# Nanobody contacts on a DddA-like deaminase toxin

The binder covers a largely helical surface of the target, where nonpolar side chains lie beside glutamates and neighboring loops. The target is a DddA-like double-stranded DNA deaminase toxin from Actinoalloteichus, and the binder is a 117-residue nanobody. All structures and binding outcomes described here are computed, not measured.

Target sequence: MHGTHDPAPADEPPQGRPLPHPSNTPWEAAPGTGVAWVAWARDQLPERPRGRGQTTGIILGSSDGSGERMVSGHEPESDLAGLILATSDVFPEHRLRDLAIADVARHVETKLAVRQAEAGVTHTVVVLNNRMCDGLYGCTEAVAAILPRGFSMTVWEPGRSRPTIIEGKAT

Starting nanobody: EVQLVESGGGLVQPGGSLRLSCVGSGRIYLLSSTGWYRQAPGQEPEFLARITPLGRTEYADSVKGRFTISRDLAKSTVYLQMDYLKPEDTAVYYCNAFYPPTKENAWGQGTQVTVSS

Folding the sequences together gives this model.
């Protein structure tokens, strides 16, 4: 039966089913537990001699507390992030804009933001073995431009006693 | 909002092939999963195939092996290749985009596919 009996055409067939995702674990830790988990995650992260090498992150999301690992670099998440950022006004017009987008799109936190949004996961926690990038084309702005409102990412940088919490701003 | 436009429907003989296209636009489209559904008169809508923003695919058992979903990110287009078409495939085919963060759906206008001799 066509939906011609309703006030508006009802061409809203059954919704597609999301594909399975590897994690379903709560993202916020209890007080005290988060500190111990962060310390453990820092101990698992590889060192970056002379500040060189890929950034590695450990994402809270495993029931055994081992966390999922992500590394910086080119992946499908970075391609998608680049497209999203290119169509956003998060970065000002500048002759280096395209290079800045290509660079920030490969960062762990940026790729995680894409994965988080695609999965519909409201809050994530990641511990990095590198500082987030600062300045005009910063990681915080990129993540906020990818995550929708109501979503957030908690980022622990090396040596910090408190995390950076990034609130989504995508509408 | 996400906006979707289907094309590629038409009349084809049994055993023939068609490729449907779904062009998407809008700010949240890039993070939306795109799927194909069909509905014949007097029937419930049927899920056919879906592709996620990161490229994972899912197919209904009824079309697995005959239908292939693919995408071109640069063109914001998702394709449904339909091979070995049967009269039972006659329906209006709809493109759908689902945005998991808000559970928002967008639908195209539909494109008619008719398989008959």
């Amino acid at each position: 039966m066509h939906g011609t009996h309703d006030p508006a055409p009802a061409d809203e067939p059954p919704q597609g089913r999301p594909l399975p995702h590897p994690s379903n674990t709560p993202w916020e830790a209890a007080p005290g537990t988060g500190v111990a988990w962060v310390a453990w995650a820092r101990d698992q992260l590889p060192e970056r001699p002379r500040g060189r090498g890929q950034t590695t992150g450990i994402i809270l999301g495993s029931s055994d507390g081992s966390g999922e690992r992500m590394v910086s670099g080119h992946e499908p998440e970075s391609d998608l992030a680049g497209l999203i950022l290119a169509t956003s006004d998060v970065f000002p017009e500048h002759r280096l804009r395209d290079l800045a987008i290509a660079d920030v799109a490969r960062h762990v936190e940026t790729k995680l933001a894409v994965r988080q949004a695609e999965a519909g996961v409201t809050h994530t926690v990641v511990v990095l073995n590198n500082r987030m990038c600062d300045g005009l084309y910063g990681c915080t702005e990129a993540v906020a431009a990818i995550l929708p409102r109501g979503f957030s990412m908690t980022v622990w940088e090396p040596g910090r006693s408190r995390p950076t919490i990034i609130e989504g701003k995508a509408t | 909002e996400v906006q979707l436009v289907e094309s590629g429907g038409g009349l084809v003989q049994p055993g023939g092939s068609l490729r449907l296209s779904c062009v998407g636009s809008g700010r949240i489209y890039l993070l939306s999963s795109t799927g194909w559904y069909r509905q014949a008169p007097g029937q419930e809508p049927e899920f056919l195939a879906r592709i996620t923003p990161l490229g994972r695919t899912e197919y209904a058992d009824s079309v697995k092996g005959r239908f292939t979903i693919s995408r071109d990110l640069a063109k914001s287009t998702v394709y449904l290749q339909m091979d070995y078409l049967k009269p039972e495939d006659t329906a209006v085919y709809y493109c759908n985009a689902f945005y998991p963060p808000t559970k928002e759906n967008a639908w195209g206008q539909g494109t008619q596919v008719t398989v008959s001799s």

Numbering is sequential along each chain and follows no antibody scheme. Initially, the binder's CDR1 loop rests L30 and L31 against target L80, L83, I84 and A117. CDR2 gathers around target E118, while P101 in CDR3 meets target A117, P148 and F151. Each variant is built on and compared with the baseline, the best design so far.

## CDR2 and its neighbors around target E118

In silico, the P53K/L54Y variant's affinity falls far below the baseline's. Both original CDR2 residues touch target E118, and L54 also contacts target P76 and E77. The variant cannot be placed reliably, so crowding by tyrosine and loss of proline's rigidity are only possible explanations.

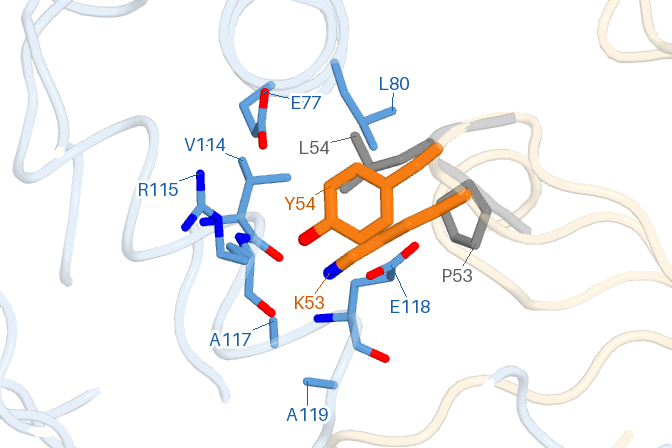
P53K/L54Y is laid onto the earlier pose near target E77, V114 and E118, with old side chains gray, new ones orange and target residues blue. Dashes in these pictures mark polar contacts in a single prediction; the text goes by what most predictions agree on, which may be fewer bonds.

The predicted effect of L54N/T57K on binding is a large reduction. Binder T57 has no stable target contact, whereas asparagine at 54 puts a polar amide where leucine provides nonpolar packing. That mismatch may matter, but no dependable pose emerges to show it.

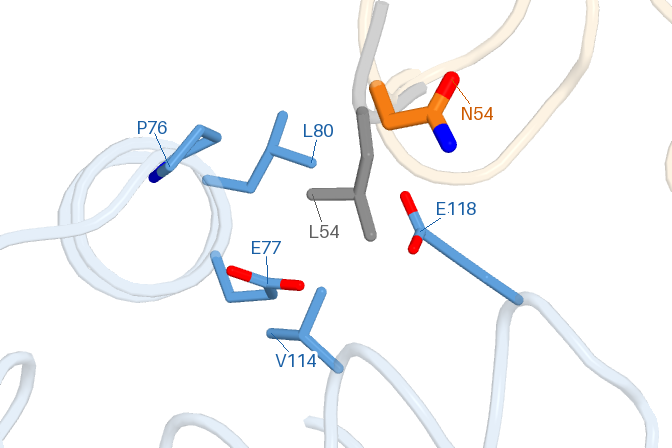
L54N is shown beside target P76, E77, L80, V114 and E118.

With L54P/P101I, the modelled complex weakens sharply. Proline constrains the CDR2 backbone where it hydrogen-bonds to target E118, and isoleucine replaces the compact ring lying against target A117, P148 and F151. Either could explain why the variant finds no clear binding position.

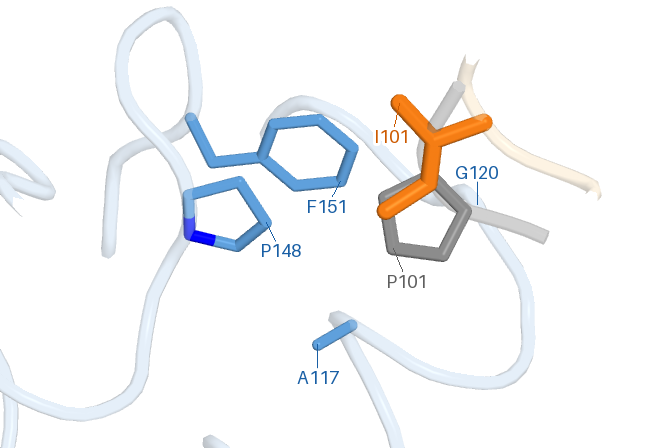
P101I is shown beside target A117, G120, P148 and F151.

The I28R/T52R variant's predicted binding outperforms the baseline, and both swaps are carried forward. In CDR2, threonine's hydrogen bond to target E118 becomes an arginine salt bridge. In CDR1, R28 hydrogen-bonds to the backbone of target T171, whereas I28 has no lasting contact. The pose shifts, releasing binder R27 from T171 and breaking binder L54's backbone hydrogen bond to E118. The new interactions may together outweigh these losses.

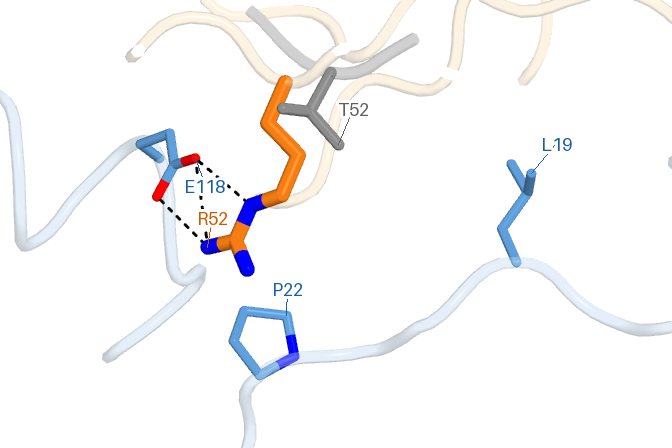
T52R is shown with target L19, P22 and E118.

## CDR2 and CDR3 at the helix and adjoining loops

The computed affinity of T57I/P100S improves over the baseline, so both swaps are kept. Binder position 57 still makes no regular contact. In CDR3, serine exchanges proline's packing against target E118 for a hydrogen bond to the backbone of target G120. The binder also shifts so that its L54 reaches target V114, a nonpolar contact that may contribute to the gain.

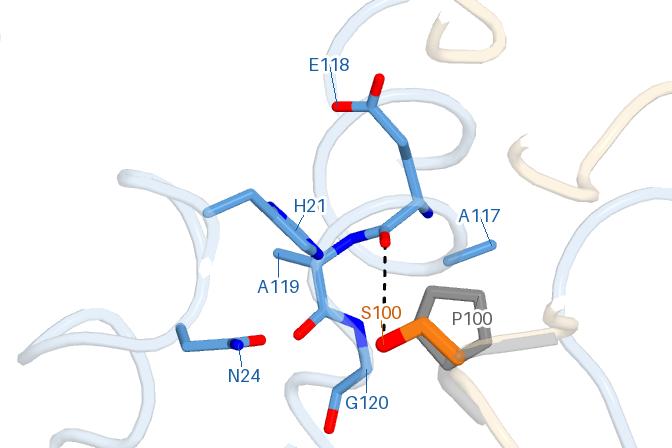
P100S is shown near target H21, A117, E118 and G120.

Judged against this baseline, R52S/S100P reduces predicted binding. Binder R52 lies against target H21 in the baseline, so its salt bridge is not a constant feature. S52 instead touches target P9 and hydrogen-bonds to target E118. The restored proline returns to E118 and gives up the bond to target G120, while binder L54 loses target V114. These reversals plausibly explain the decline.

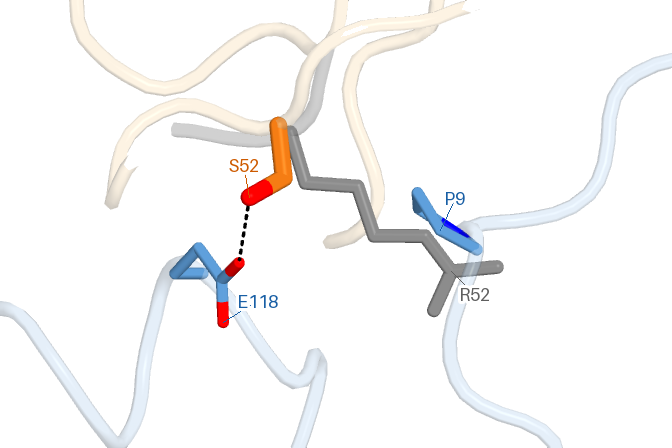
R52S is shown near target P9 and E118, with the old binder laid onto the new pose.

Owing to F98E/P101F, the complex is expected to weaken greatly. In CDR3, glutamate loses F98's contact with target P18, and F101 retains only target F151, leaving A117 and P148. The binder adopts a different pose, perhaps because phenylalanine is too bulky for proline's site, though this variant cannot separate the two swaps.

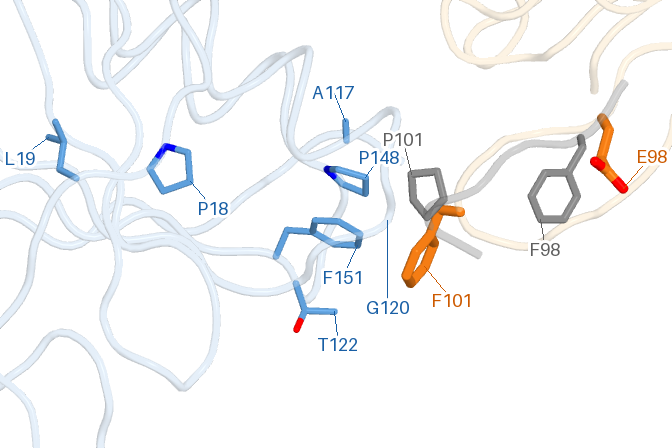
F98E/P101F is shown with target P18, A117, P148 and F151.

## The helical face beneath CDR1 and CDR2

In predicted binding, L31E/L54Q underperforms the baseline by a wide margin. Binder L31 normally covers target I84 and A117, while L54 spans target P76, E77, L80, V114 and E118. Charged and polar replacements would be costly to bury against this partly nonpolar surface, although the variant yields no trustworthy pose to inspect.

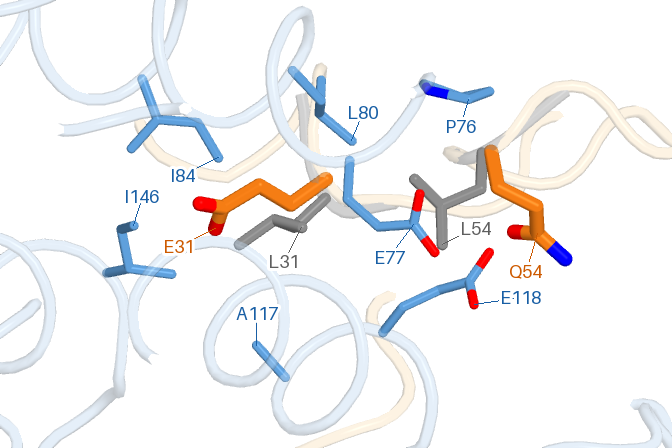
L31E/L54Q is laid onto the earlier pose near target P76, L80, I84, A117 and E118.

In silico, the L54K/E58W variant's affinity declines steeply. Binder E58 has no consistent target contact, and the variant's placement is unresolved. Lysine might seem suited to target E77 and E118, but the result suggests that this site needs leucine's nonpolar shape more than a complementary charge. The added tryptophan could also interfere.

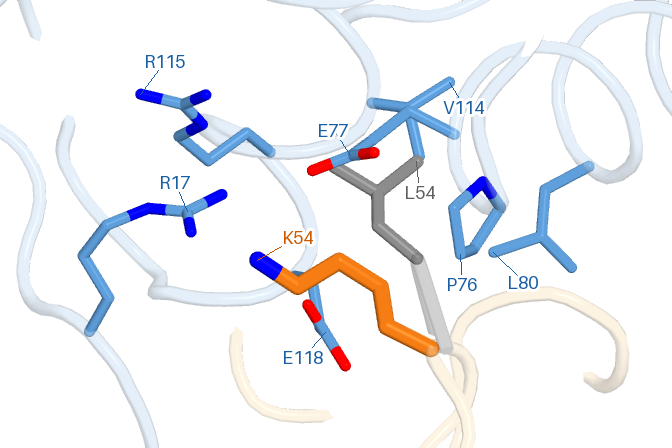
L54K is shown among target E77, L80, V114, R115 and E118.

## The loop contacts and the helices they flank

The computed effect of Y99F/N105S on binding is a reduction. Without tyrosine's hydroxyl, CDR3 residue 99 goes from grazing target P148 to resting against it, while binder position 105 remains without a stable partner. The pose moves and binder L54 loses target V114, which may cost more than the local gain provides.

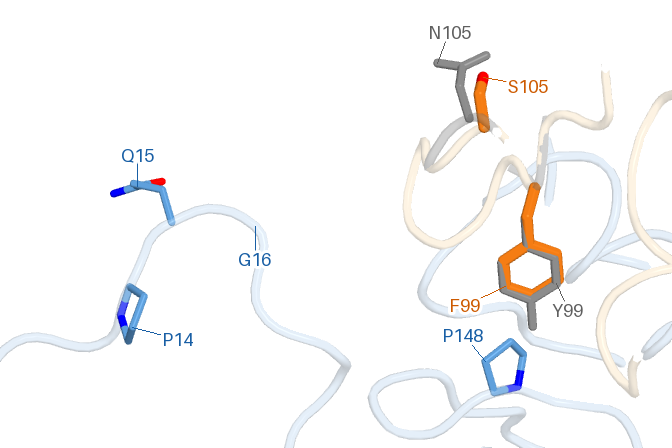
Y99F/N105S is shown with target P14, Q15, G16 and P148.

With R28L/P53Y, the modelled complex becomes much weaker. Binder R28 only brushes target T171 in this baseline, while P53 sits against target E118. A large aromatic ring at 53 could distort CDR2, but without a reliable pose the cause remains open.

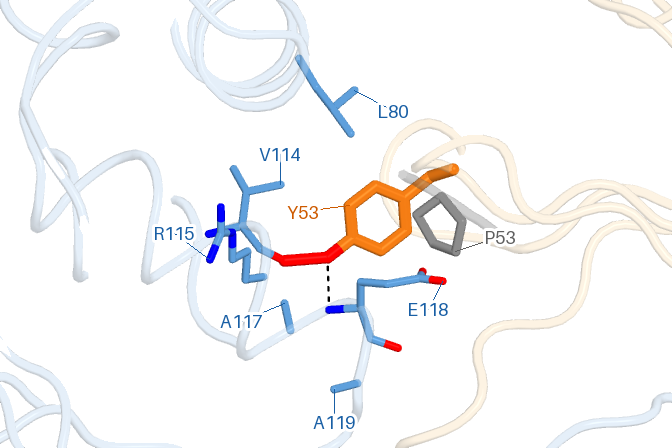
P53Y is shown near target L80, V114, A117 and E118.

The L31R/N105D variant's expected binding falls short of the baseline. Arginine keeps leucine's contact with target I84, loses target A117 and hydrogen-bonds to the backbone of target I146. Binder position 105 again finds no steady partner. As the pose shifts, binder R27 gains a salt bridge to target D89 and binder L54 leaves target P76. The added polar contacts apparently do not repay the disturbed packing.

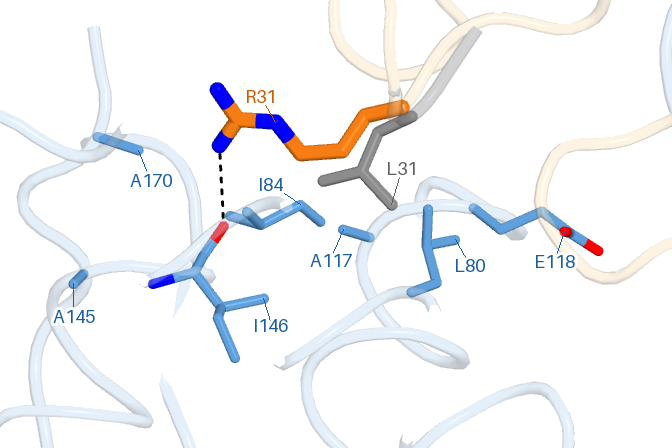
L31R is shown with target L80, I84, A117 and I146.

The F98E/N105I variant's computed affinity rises above the baseline's, and both swaps are retained. E98 gives up phenylalanine's contact with target P18, and neither new CDR3 residue holds a stable contact. The pose shifts and binder S100 settles against target E118, but the contacts do not clearly explain the gain. Since F98E is tolerated here, P101F is the likelier cause of the earlier F98E/P101F loss.

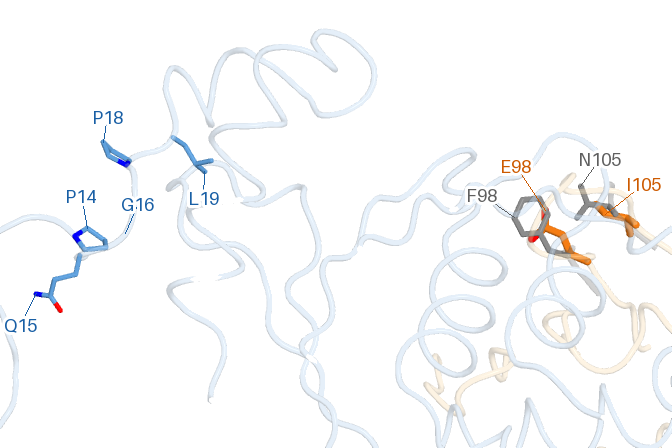
F98E/N105I is shown with target P14, Q15, G16, P18 and L19.

## Target E118 and the end of the target chain

Against the updated baseline, the predicted effect of R52Y/L54D is a large reduction in binding. Binder residue 52 only skims target E118 as either arginine or tyrosine. D54 touches E118 and forms a backbone hydrogen bond with it, but loses target P76, E77, L80 and V114. It also brings its negative charge close to E118, so repulsion probably compounds the lost packing.

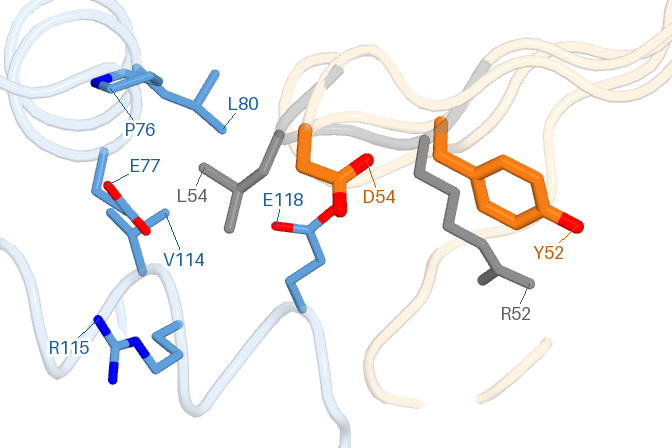
R52Y/L54D is shown near target P76, E77, L80, V114 and E118.

Owing to R28N/S100L, the complex is predicted to weaken. Binder R28 hydrogen-bonds to the backbone of target T171 in this baseline, and the shorter asparagine scarcely reaches that residue. L100 contacts target E118 as serine does, but binder L54 loses target V114. Either loss could account for the decline.

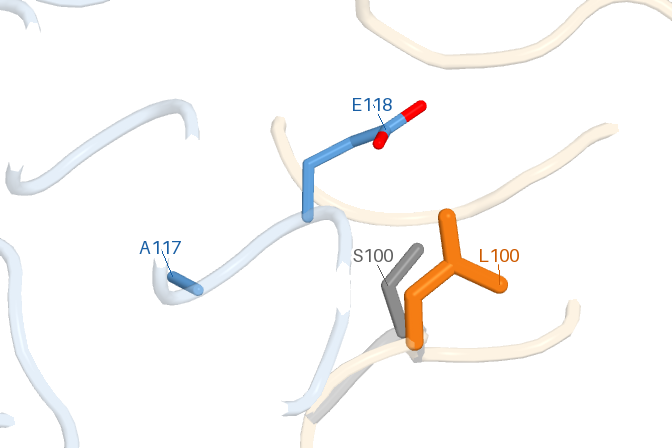
S100L is shown beside target A117 and E118.

## The interface as a whole

The best design overall is the F98E/N105I variant, which carries I28R/T52R/T57I/F98E/P100S/N105I relative to the start. Its predicted binding is far better than the starting nanobody's, and its interface is modelled with confidence.

Final nanobody: EVQLVESGGGLVQPGGSLRLSCVGSGRRYLLSSTGWYRQAPGQEPEFLARIRPLGRIEYADSVKGRFTISRDLAKSTVYLQMDYLKPEDTAVYYCNAEYSPTKEIAWGQGTQVTVSS

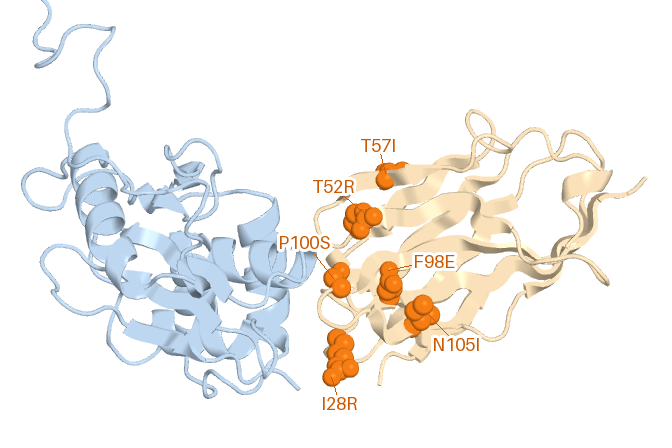
The final complex shows the target in pale blue and the binder in pale orange, with side chains that differ from the start as orange spheres.

The predictions favor a binder that preserves compact, nonpolar packing. L54 covers target P76, E77, L80, V114 and E118, and its V114 contact disappears in several weaker variants. L30 and L31 together cover target L80, L83, I84 and A117, with framework L73 also on L83, although L30 and L73 are never varied. Small, rigid prolines appear to suit binder position 53, against target E118, and position 101, against target A117, P148 and F151.

Around this core, the favored combination includes a long hydrogen-bond donor at binder position 28 to reach target T171, arginine at 52 and a small serine at 100. I57, E98 and I105 accompany predicted gains without stable contacts, and because all swaps come in pairs, individual contributions remain inferences. The predictions argue against bulky replacements for P53 or P101, a charge at 31, and polar, charged, aromatic or proline residues at 54, even where an acidic target neighbor seems to invite a salt bridge.